Designing a nanobody against a YCII-related protein

An aspartate on a strand, a negative charge beside a valine and a phenylalanine, is the most distinctive residue of our site. Next to that strand runs a helix with a patch of leucine and alanines. The target is a YCII-related domain-containing protein from Propionibacteriales. Every structure and binding effect here is computed rather than measured.

The target sequence: MQFLISVMGDETGTATPEELAATAEFNQRLEAAGQFVFVDGLAAPSTATVVDARGEAPVITDGPFLETKEYLAGFWIIEAPDRETALRLAAEGSKACNGVVEVRPFQTL

The starting nanobody: DVQLVESGGGLVQPGGSLRLSCAASESISGIEYLAWYRQGPGEQRELVAVINSEGDTYYADSVKGRFTISRDNAKNMVYLLMSNLRPEDTAVYYCNRGYPRPWGQGTQVTVSS

Here is the predicted structure of the unmutated complex.
């Protein structure tokens, strides 16, 4: 099963080098265990653009969809056999990046 | 994705110095962190050093005080200056973003008399 682990960030700025090192080591453990699918960090919300083309013409707005104090800063996509395993992995990721994470399963086909 | 190519390895005597280079295929100015790893004979790959976009650094205890990571965003380069080298520093050295991405070929560092 695949799960999205979303990292919630705020305007406190760049991750410390210690947090980056812990995250790198966690990513290596995921890879070694066959649990790694993808990971990346996102650029600041100020780089976002909202596009709504549901109407007659596209509406394009600079900035994030919602202006919030906390926002999606990065994510993992992991492979885990069940929800309990995914939560254990998410707890490791949360400690490593020193951030709050949200765990969501991908839609089952 | 940014391609990273390692170079600058070689044979060096104990106590010697060596500077490794990591050439990026694209701009690195927007990359939050870059790192050096190494893999010794029969060992797992280990993190050696990290540099974030602010220039703050982290070092593994085994290399702290002897190695210096740096980045030159204008040249799209990451460096690892290794000083006071020891036989246990013998490894293939890799540059990466700290995320598991396709690893390069690495550059061999051999510390031997």
């Amino acid at each position: 099963m695949q799960f999205l682990i979303s990292v919630m960030g705020d305007e406190t700025g760049t991750a410390t080098p210690e947090e980056l090192a812990a995250t790198a080591e966690f990513n290596q453990r995921l890879e070694a265990a066959g649990q790694f699918v993808f990971v990346d960090g996102l650029a600041a919300p100020s780089t976002a653009t909202v596009v709504d083309a549901r109407g007659e013409a596209p509406v394009i707005t600079d900035g994030p969809f919602l202006e919030t104090k906390e926002y999606l800063a990065g994510f993992w996509i992991i492979e885990a056999p069940d929800r309990e395993t995914a939560l254990r992995l998410a707890a490791e990721g949360s400690k490593a990046c020193n951030g709050v994470v949200e765990v969501r399963p991908f839609q089952t086909l | 994705d940014v391609q990273l190519v390692e170079s600058g390895g070689g044979l060096v005597q104990p106590g010697g110095s060596l500077r490794l280079s990591c050439a990026a295929s694209e701009s690195i100015s927007g990359i939050e962190y870059l790192a050096w790893y190494r893999q010794g004979p029969g060992e797992q790959r280990e993190l050696v050093a990290v540099i974030n976009s602010e220039g703050d650094t982290y070092y593994a205890d085994s290399v702290k005080g002897r190695f210096t990571i740096s980045r030159d965003n204008a040249k799209n380069m990451v460096y690892l200056l290794m000083s006071n080298l020891r036989p246990e520093d013998t490894a293939v050295y890799y540059c990466n973003r700290g995320y598991p991405r396709p690893w390069g070929q690495g550059t061999q560092v051999t510390v031997s008399s």

Numbering runs sequentially along each chain, not by an antibody scheme. At the start, the binder's Tyr33 in CDR1, Val50, Asp56 and Tyr58 in CDR2, and framework Tyr37 and Leu47 cover the target helix from Pro17 to Gln28. In CDR3, Tyr99 lies against target Val39 and Asp40, Pro100 meets target Asn27 and Phe36, and Arg101 forms a salt bridge with Asp40. Each mutant is made from, and compared with, the best design so far, which we call the incumbent.

1. We begin with Y33Q in CDR1, which is predicted to bind about as well as the starting design. Glutamine rests on target Leu20 as tyrosine does, suggesting that this contact needs no aromatic ring. The incumbent stays.

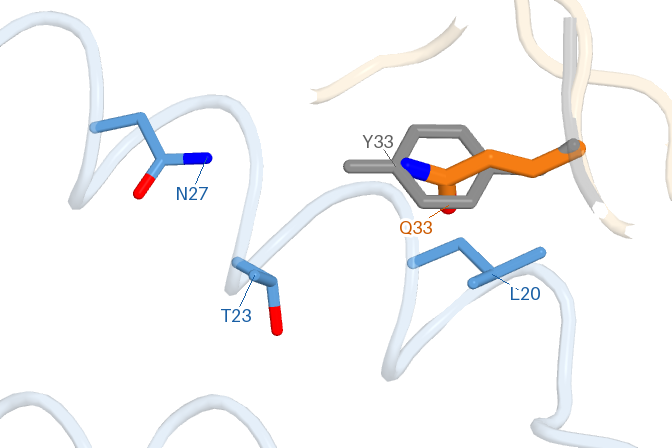
Y33Q near target Leu20, Thr23 and Asn27, with the old side chain gray, the new one orange and target residues blue. Only one of the repeated predictions is pictured each time, with dashes for its possible hydrogen bonds; only those that persist from model to model count as bonds in the text.

2. E32H, Y58W and G98W, one in each CDR, give what is expected to be a far stronger binder. Trp58 keeps the tyrosine's contacts with target Pro17 and Ala21, trades Glu18 for Leu20, and hydrogen-bonds to the Pro17 backbone. Where glycine only grazes the helix, Trp98 covers target Leu20 and Thr23 and hydrogen-bonds to the Leu20 backbone. His32 makes no lasting contact, and the nanobody shifts, bringing its Trp103 to target Glu31. Tryptophan's broad ring and hydrogen-bond donor plausibly suit this helix, although we cannot credit any one mutation. All three carry forward.

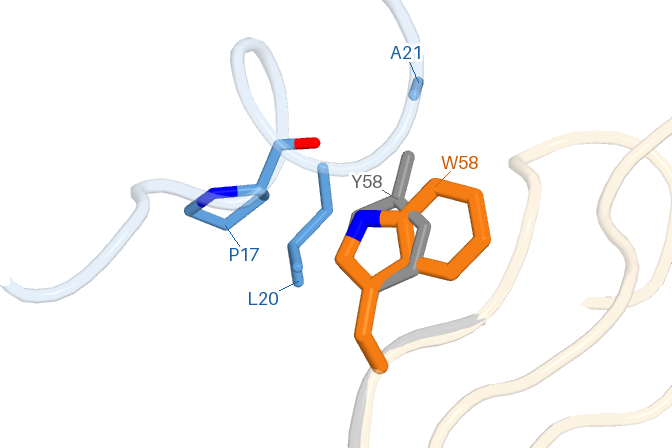
Y58W beside target Pro17, Leu20 and Ala21, with the old binder laid onto the new pose.

3. With W98G, P100G and R101G, all in CDR3, the mutant is predicted to bind worse. The glycines give up the contacts these positions make with target Leu20, Thr23, Phe36 and Phe38 through Asp40, and the pose moves. They may also loosen the loop.

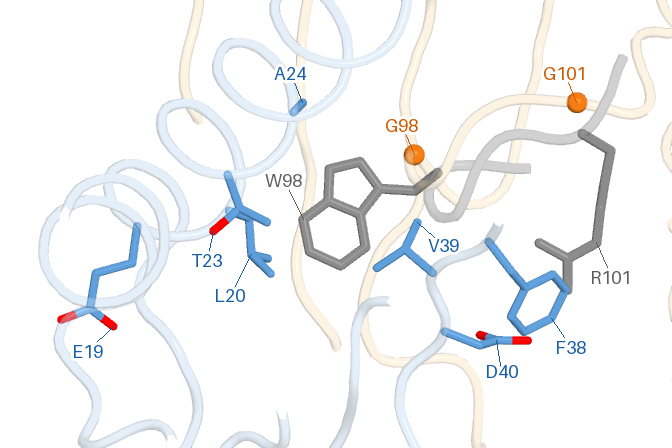
W98G and R101G with target Leu20, Thr23 and Phe38 through Asp40.

4. P100K, on its own, is inferior by the score. Lysine exchanges proline's contact with target Phe36 for one with Phe38 and a salt bridge to Asp40. But the binder shifts: its Trp98 loses the backbone hydrogen bond, and its Tyr99 leaves target Val39 and Asp40. The new charge pair apparently does not repay these losses.

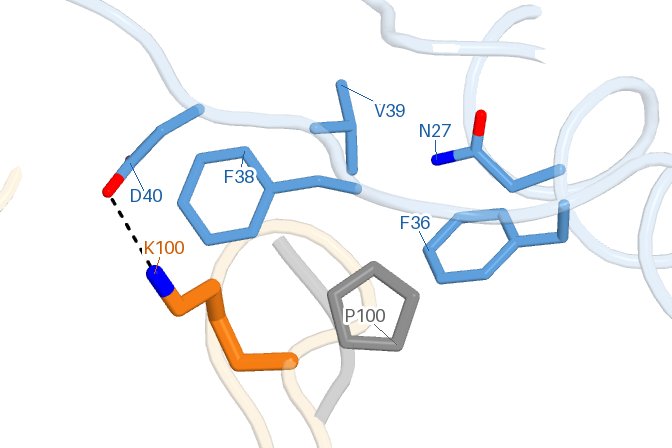
P100K near target Phe36, Phe38 and Asp40.

5. Now take R101G alone: predicted binding is far worse. The arginine lies on target Phe38, hydrogen-bonds to the Val39 backbone and pairs with Asp40; without it, no reliable complex emerges. Its length and charge probably both matter. The contacts do not explain why mutant 3, which includes this mutation, suffers less.

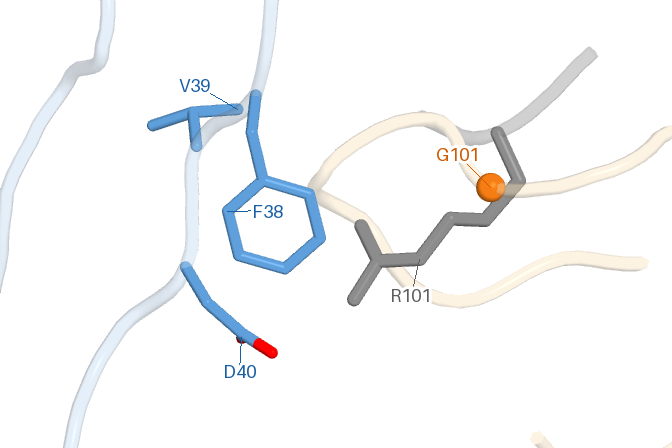
R101G beside target Phe38, Val39 and Asp40.

6. Combining Y33Q, W58L and R101V, we expect a much weaker binder. It cannot be placed with confidence, so we know only what is removed: Tyr33's faint touch on target Thr14 and Ala15, Trp58's ring on the helix, and Arg101's salt bridge. Losing the arginine could be enough.

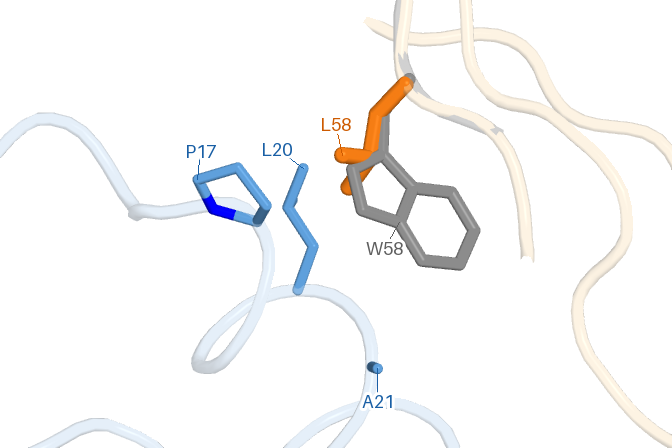
W58L with target Pro17, Leu20 and Ala21, the mutant laid onto the incumbent's pose.

7. The mutant carrying W58I, W98N and Y99F is far inferior by the score. Its position on the target is uncertain. Both tryptophans that grip the helix are gone, along with the hydroxyl of the binder's Tyr99, and we cannot separate their effects.

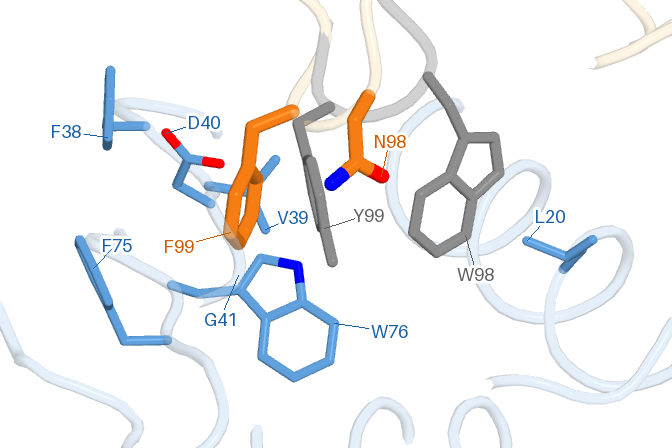
Y99F and W98N with target Leu20 and Phe38 through Gly41, the mutant laid onto the incumbent's pose.

8. W98M in CDR3 is predicted to bind worse. Methionine still reaches target Leu20 and touches Ala24 instead of Thr23, but its side chain cannot donate the hydrogen bond to the Leu20 backbone. This suggests that tryptophan's shape or donor adds something beyond hydrophobicity.

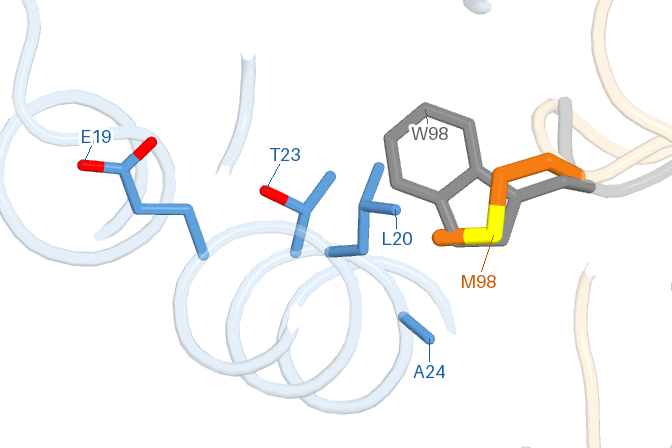
W98M against target Leu20, Thr23 and Ala24.

9. One position along, Y99D is expected to make a far weaker binder. Tyrosine lies across target Val39, Asp40 and Gly41, whereas the mutant finds no convincing placement. A likely reason is that aspartate removes nonpolar surface while putting a negative charge next to the target's own.

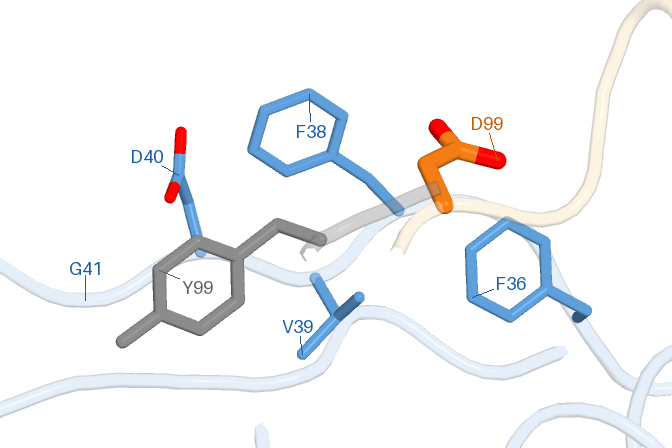
Y99D near target Val39, Asp40 and Gly41.

10. In CDR1, Y33D proves inferior by the score. Tyrosine only brushes target Thr14 and Ala15, while aspartate sits against Leu20, probably a poor neighbour for a charge. Farther away, the binder's Arg101 and Trp103 lose their hydrogen bonds to target Val39 and Glu31.

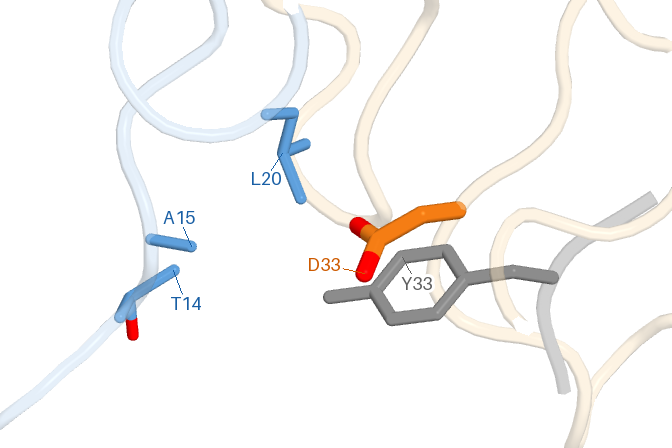
Y33D with target Thr14, Ala15 and Leu20.

11. Together, W58Y, Y99S and P100V are predicted to make binding much worse. They shrink the side chains facing the target's helix and strand and replace the rigid proline beside target Phe36. With no dependable pose, we cannot say which costs most.

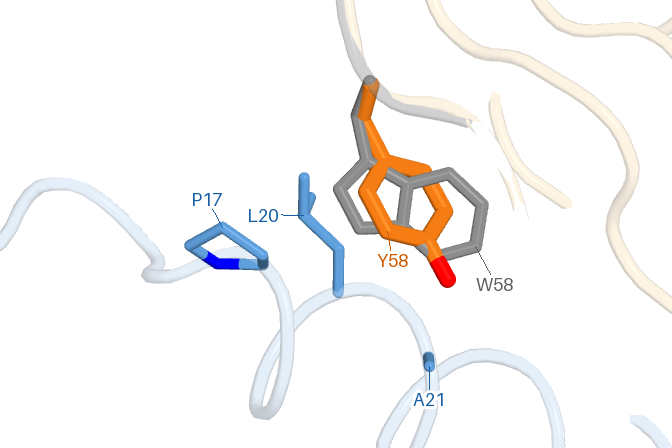
W58Y beside target Pro17, Leu20 and Ala21, the mutant laid onto the incumbent's pose.

12. In CDR3, Y99L is superior by the score. Leucine keeps the contacts with target Val39 and Asp40 and lets go of Gly41. The binder's Val50 now reaches target Leu20 and its Trp98 reaches Ala15, although its Pro100 leaves Phe36. Perhaps a smaller hydrophobic side chain lets the rest settle against the helix. This mutant becomes the incumbent.

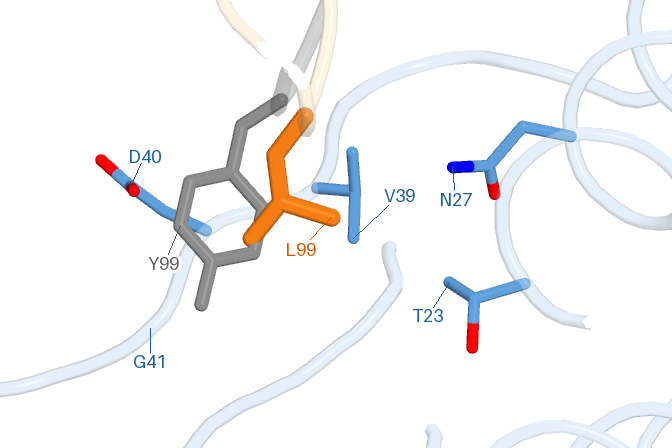
Y99L near target Val39, Asp40 and Gly41.

13. From Y33H, W98F and R101S, we expect a far weaker binder. In the incumbent, Tyr33, Trp98 and Arg101 hydrogen-bond to the target backbone at Ala15, Leu20 and Val39, respectively. Phenylalanine has no side-chain donor and serine no charge, which may be why no trustworthy pose appears.

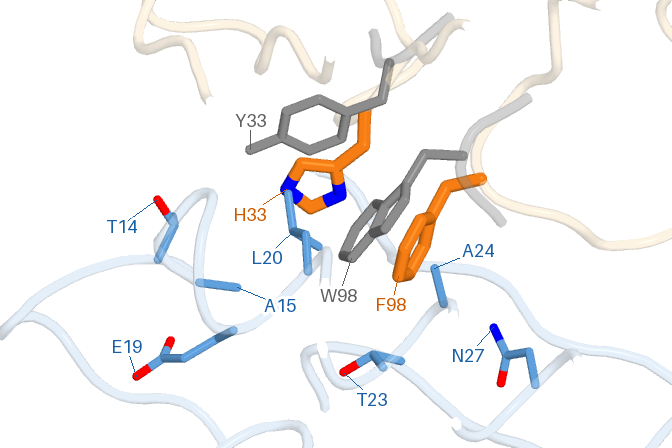
W98F and Y33H with target Ala15, Leu20 and Thr23.

14. N52D and T57F in CDR2, joined by R101G, leave the mutant far inferior by the score. Neither CDR2 position holds the target before or after. Glycine forfeits the arginine's strand contacts, and the binder's Val50 and Trp58 come off target Leu20. Given mutant 5, R101G is the likeliest cause.

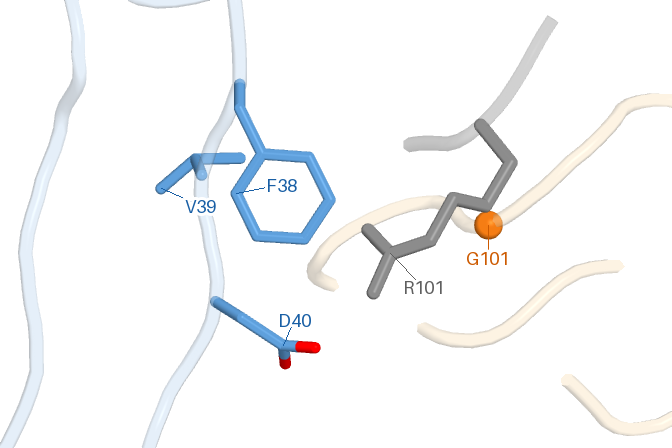
R101G with target Phe38, Val39 and Asp40.

15. L99V in CDR3 is predicted to bind far worse. Valine still touches target Val39 and Asp40, but the binder's Val50 and Trp58 lose target Leu20, and its Arg45 loses a salt bridge to Glu31. A shorter side chain, branched near the backbone, may seat the loop differently, though the local contacts do not explain so large a drop.

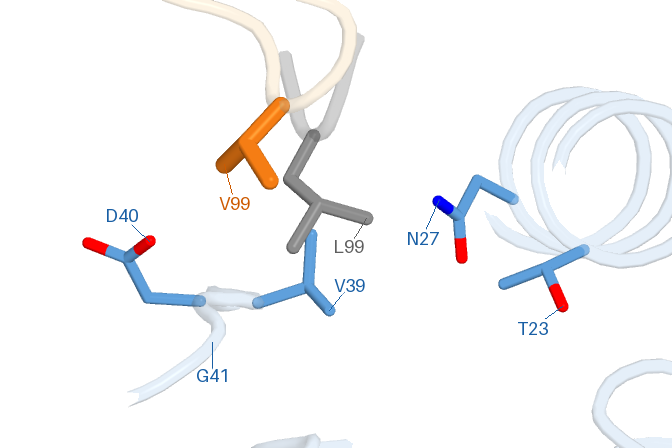
L99V near target Val39, Asp40 and Gly41.

16. With W58Y, W98G and L99F, the mutant is expected to be a much weaker binder. Tyr58 touches target Glu18 in place of Leu20, and Gly98 scarcely reaches that leucine. Phe99 spans target Leu20 and Val39 through Gly41, but apparently cannot make up for the missing tryptophans.

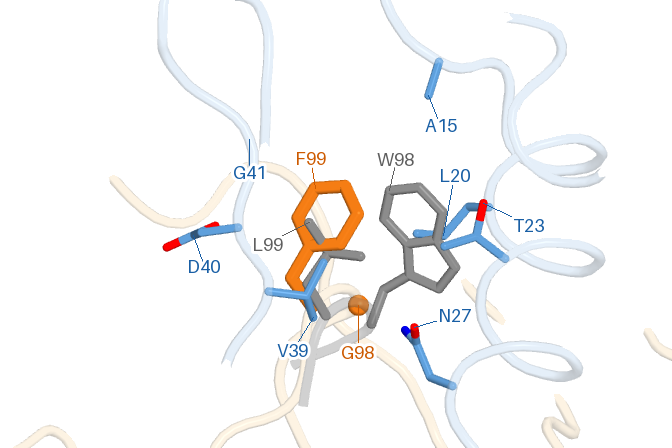
L99F and W98G with target Leu20, Thr23, Val39 and Asp40.

The best design overall is therefore mutant 12, carrying E32H, Y58W, G98W and Y99L. It is predicted to bind far better than the start, with moderate confidence in the modelled interface.

Its sequence: DVQLVESGGGLVQPGGSLRLSCAASESISGIHYLAWYRQGPGEQRELVAVINSEGDTWYADSVKGRFTISRDNAKNMVYLLMSNLRPEDTAVYYCNRWLPRPWGQGTQVTVSS

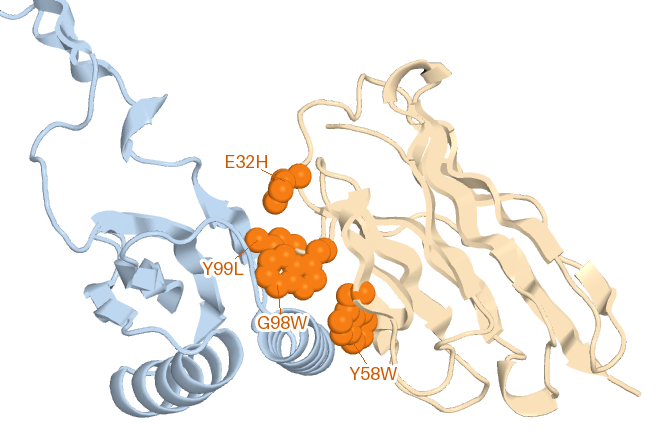
The whole final complex, target pale blue and binder pale orange, with the side chains that differ from the start as orange spheres.

So what does this target want? At the strand, the predictions favor arginine at binder position 101, reaching over target Phe38 to the Val39 backbone and Asp40. At binder position 99, they prefer leucine to tyrosine, and strongly to valine.

Around target Leu20, they favor large aromatic side chains: tryptophan at binder position 98, which also bonds to the backbone, and probably at 58, though that position never changes alone. The binder's His32 and Tyr33 add hydrogen bonds to the target loop before the helix, while its Arg45 and Arg97 pair with target Glu31 and Asp40.

The predictions argue against aspartate at binder positions 33 and 99, lysine at 100, and trimming Trp98 or Arg101. They favor a binder that holds helix and strand at once, with nonpolar bulk on the leucine and positive charge on the aspartate.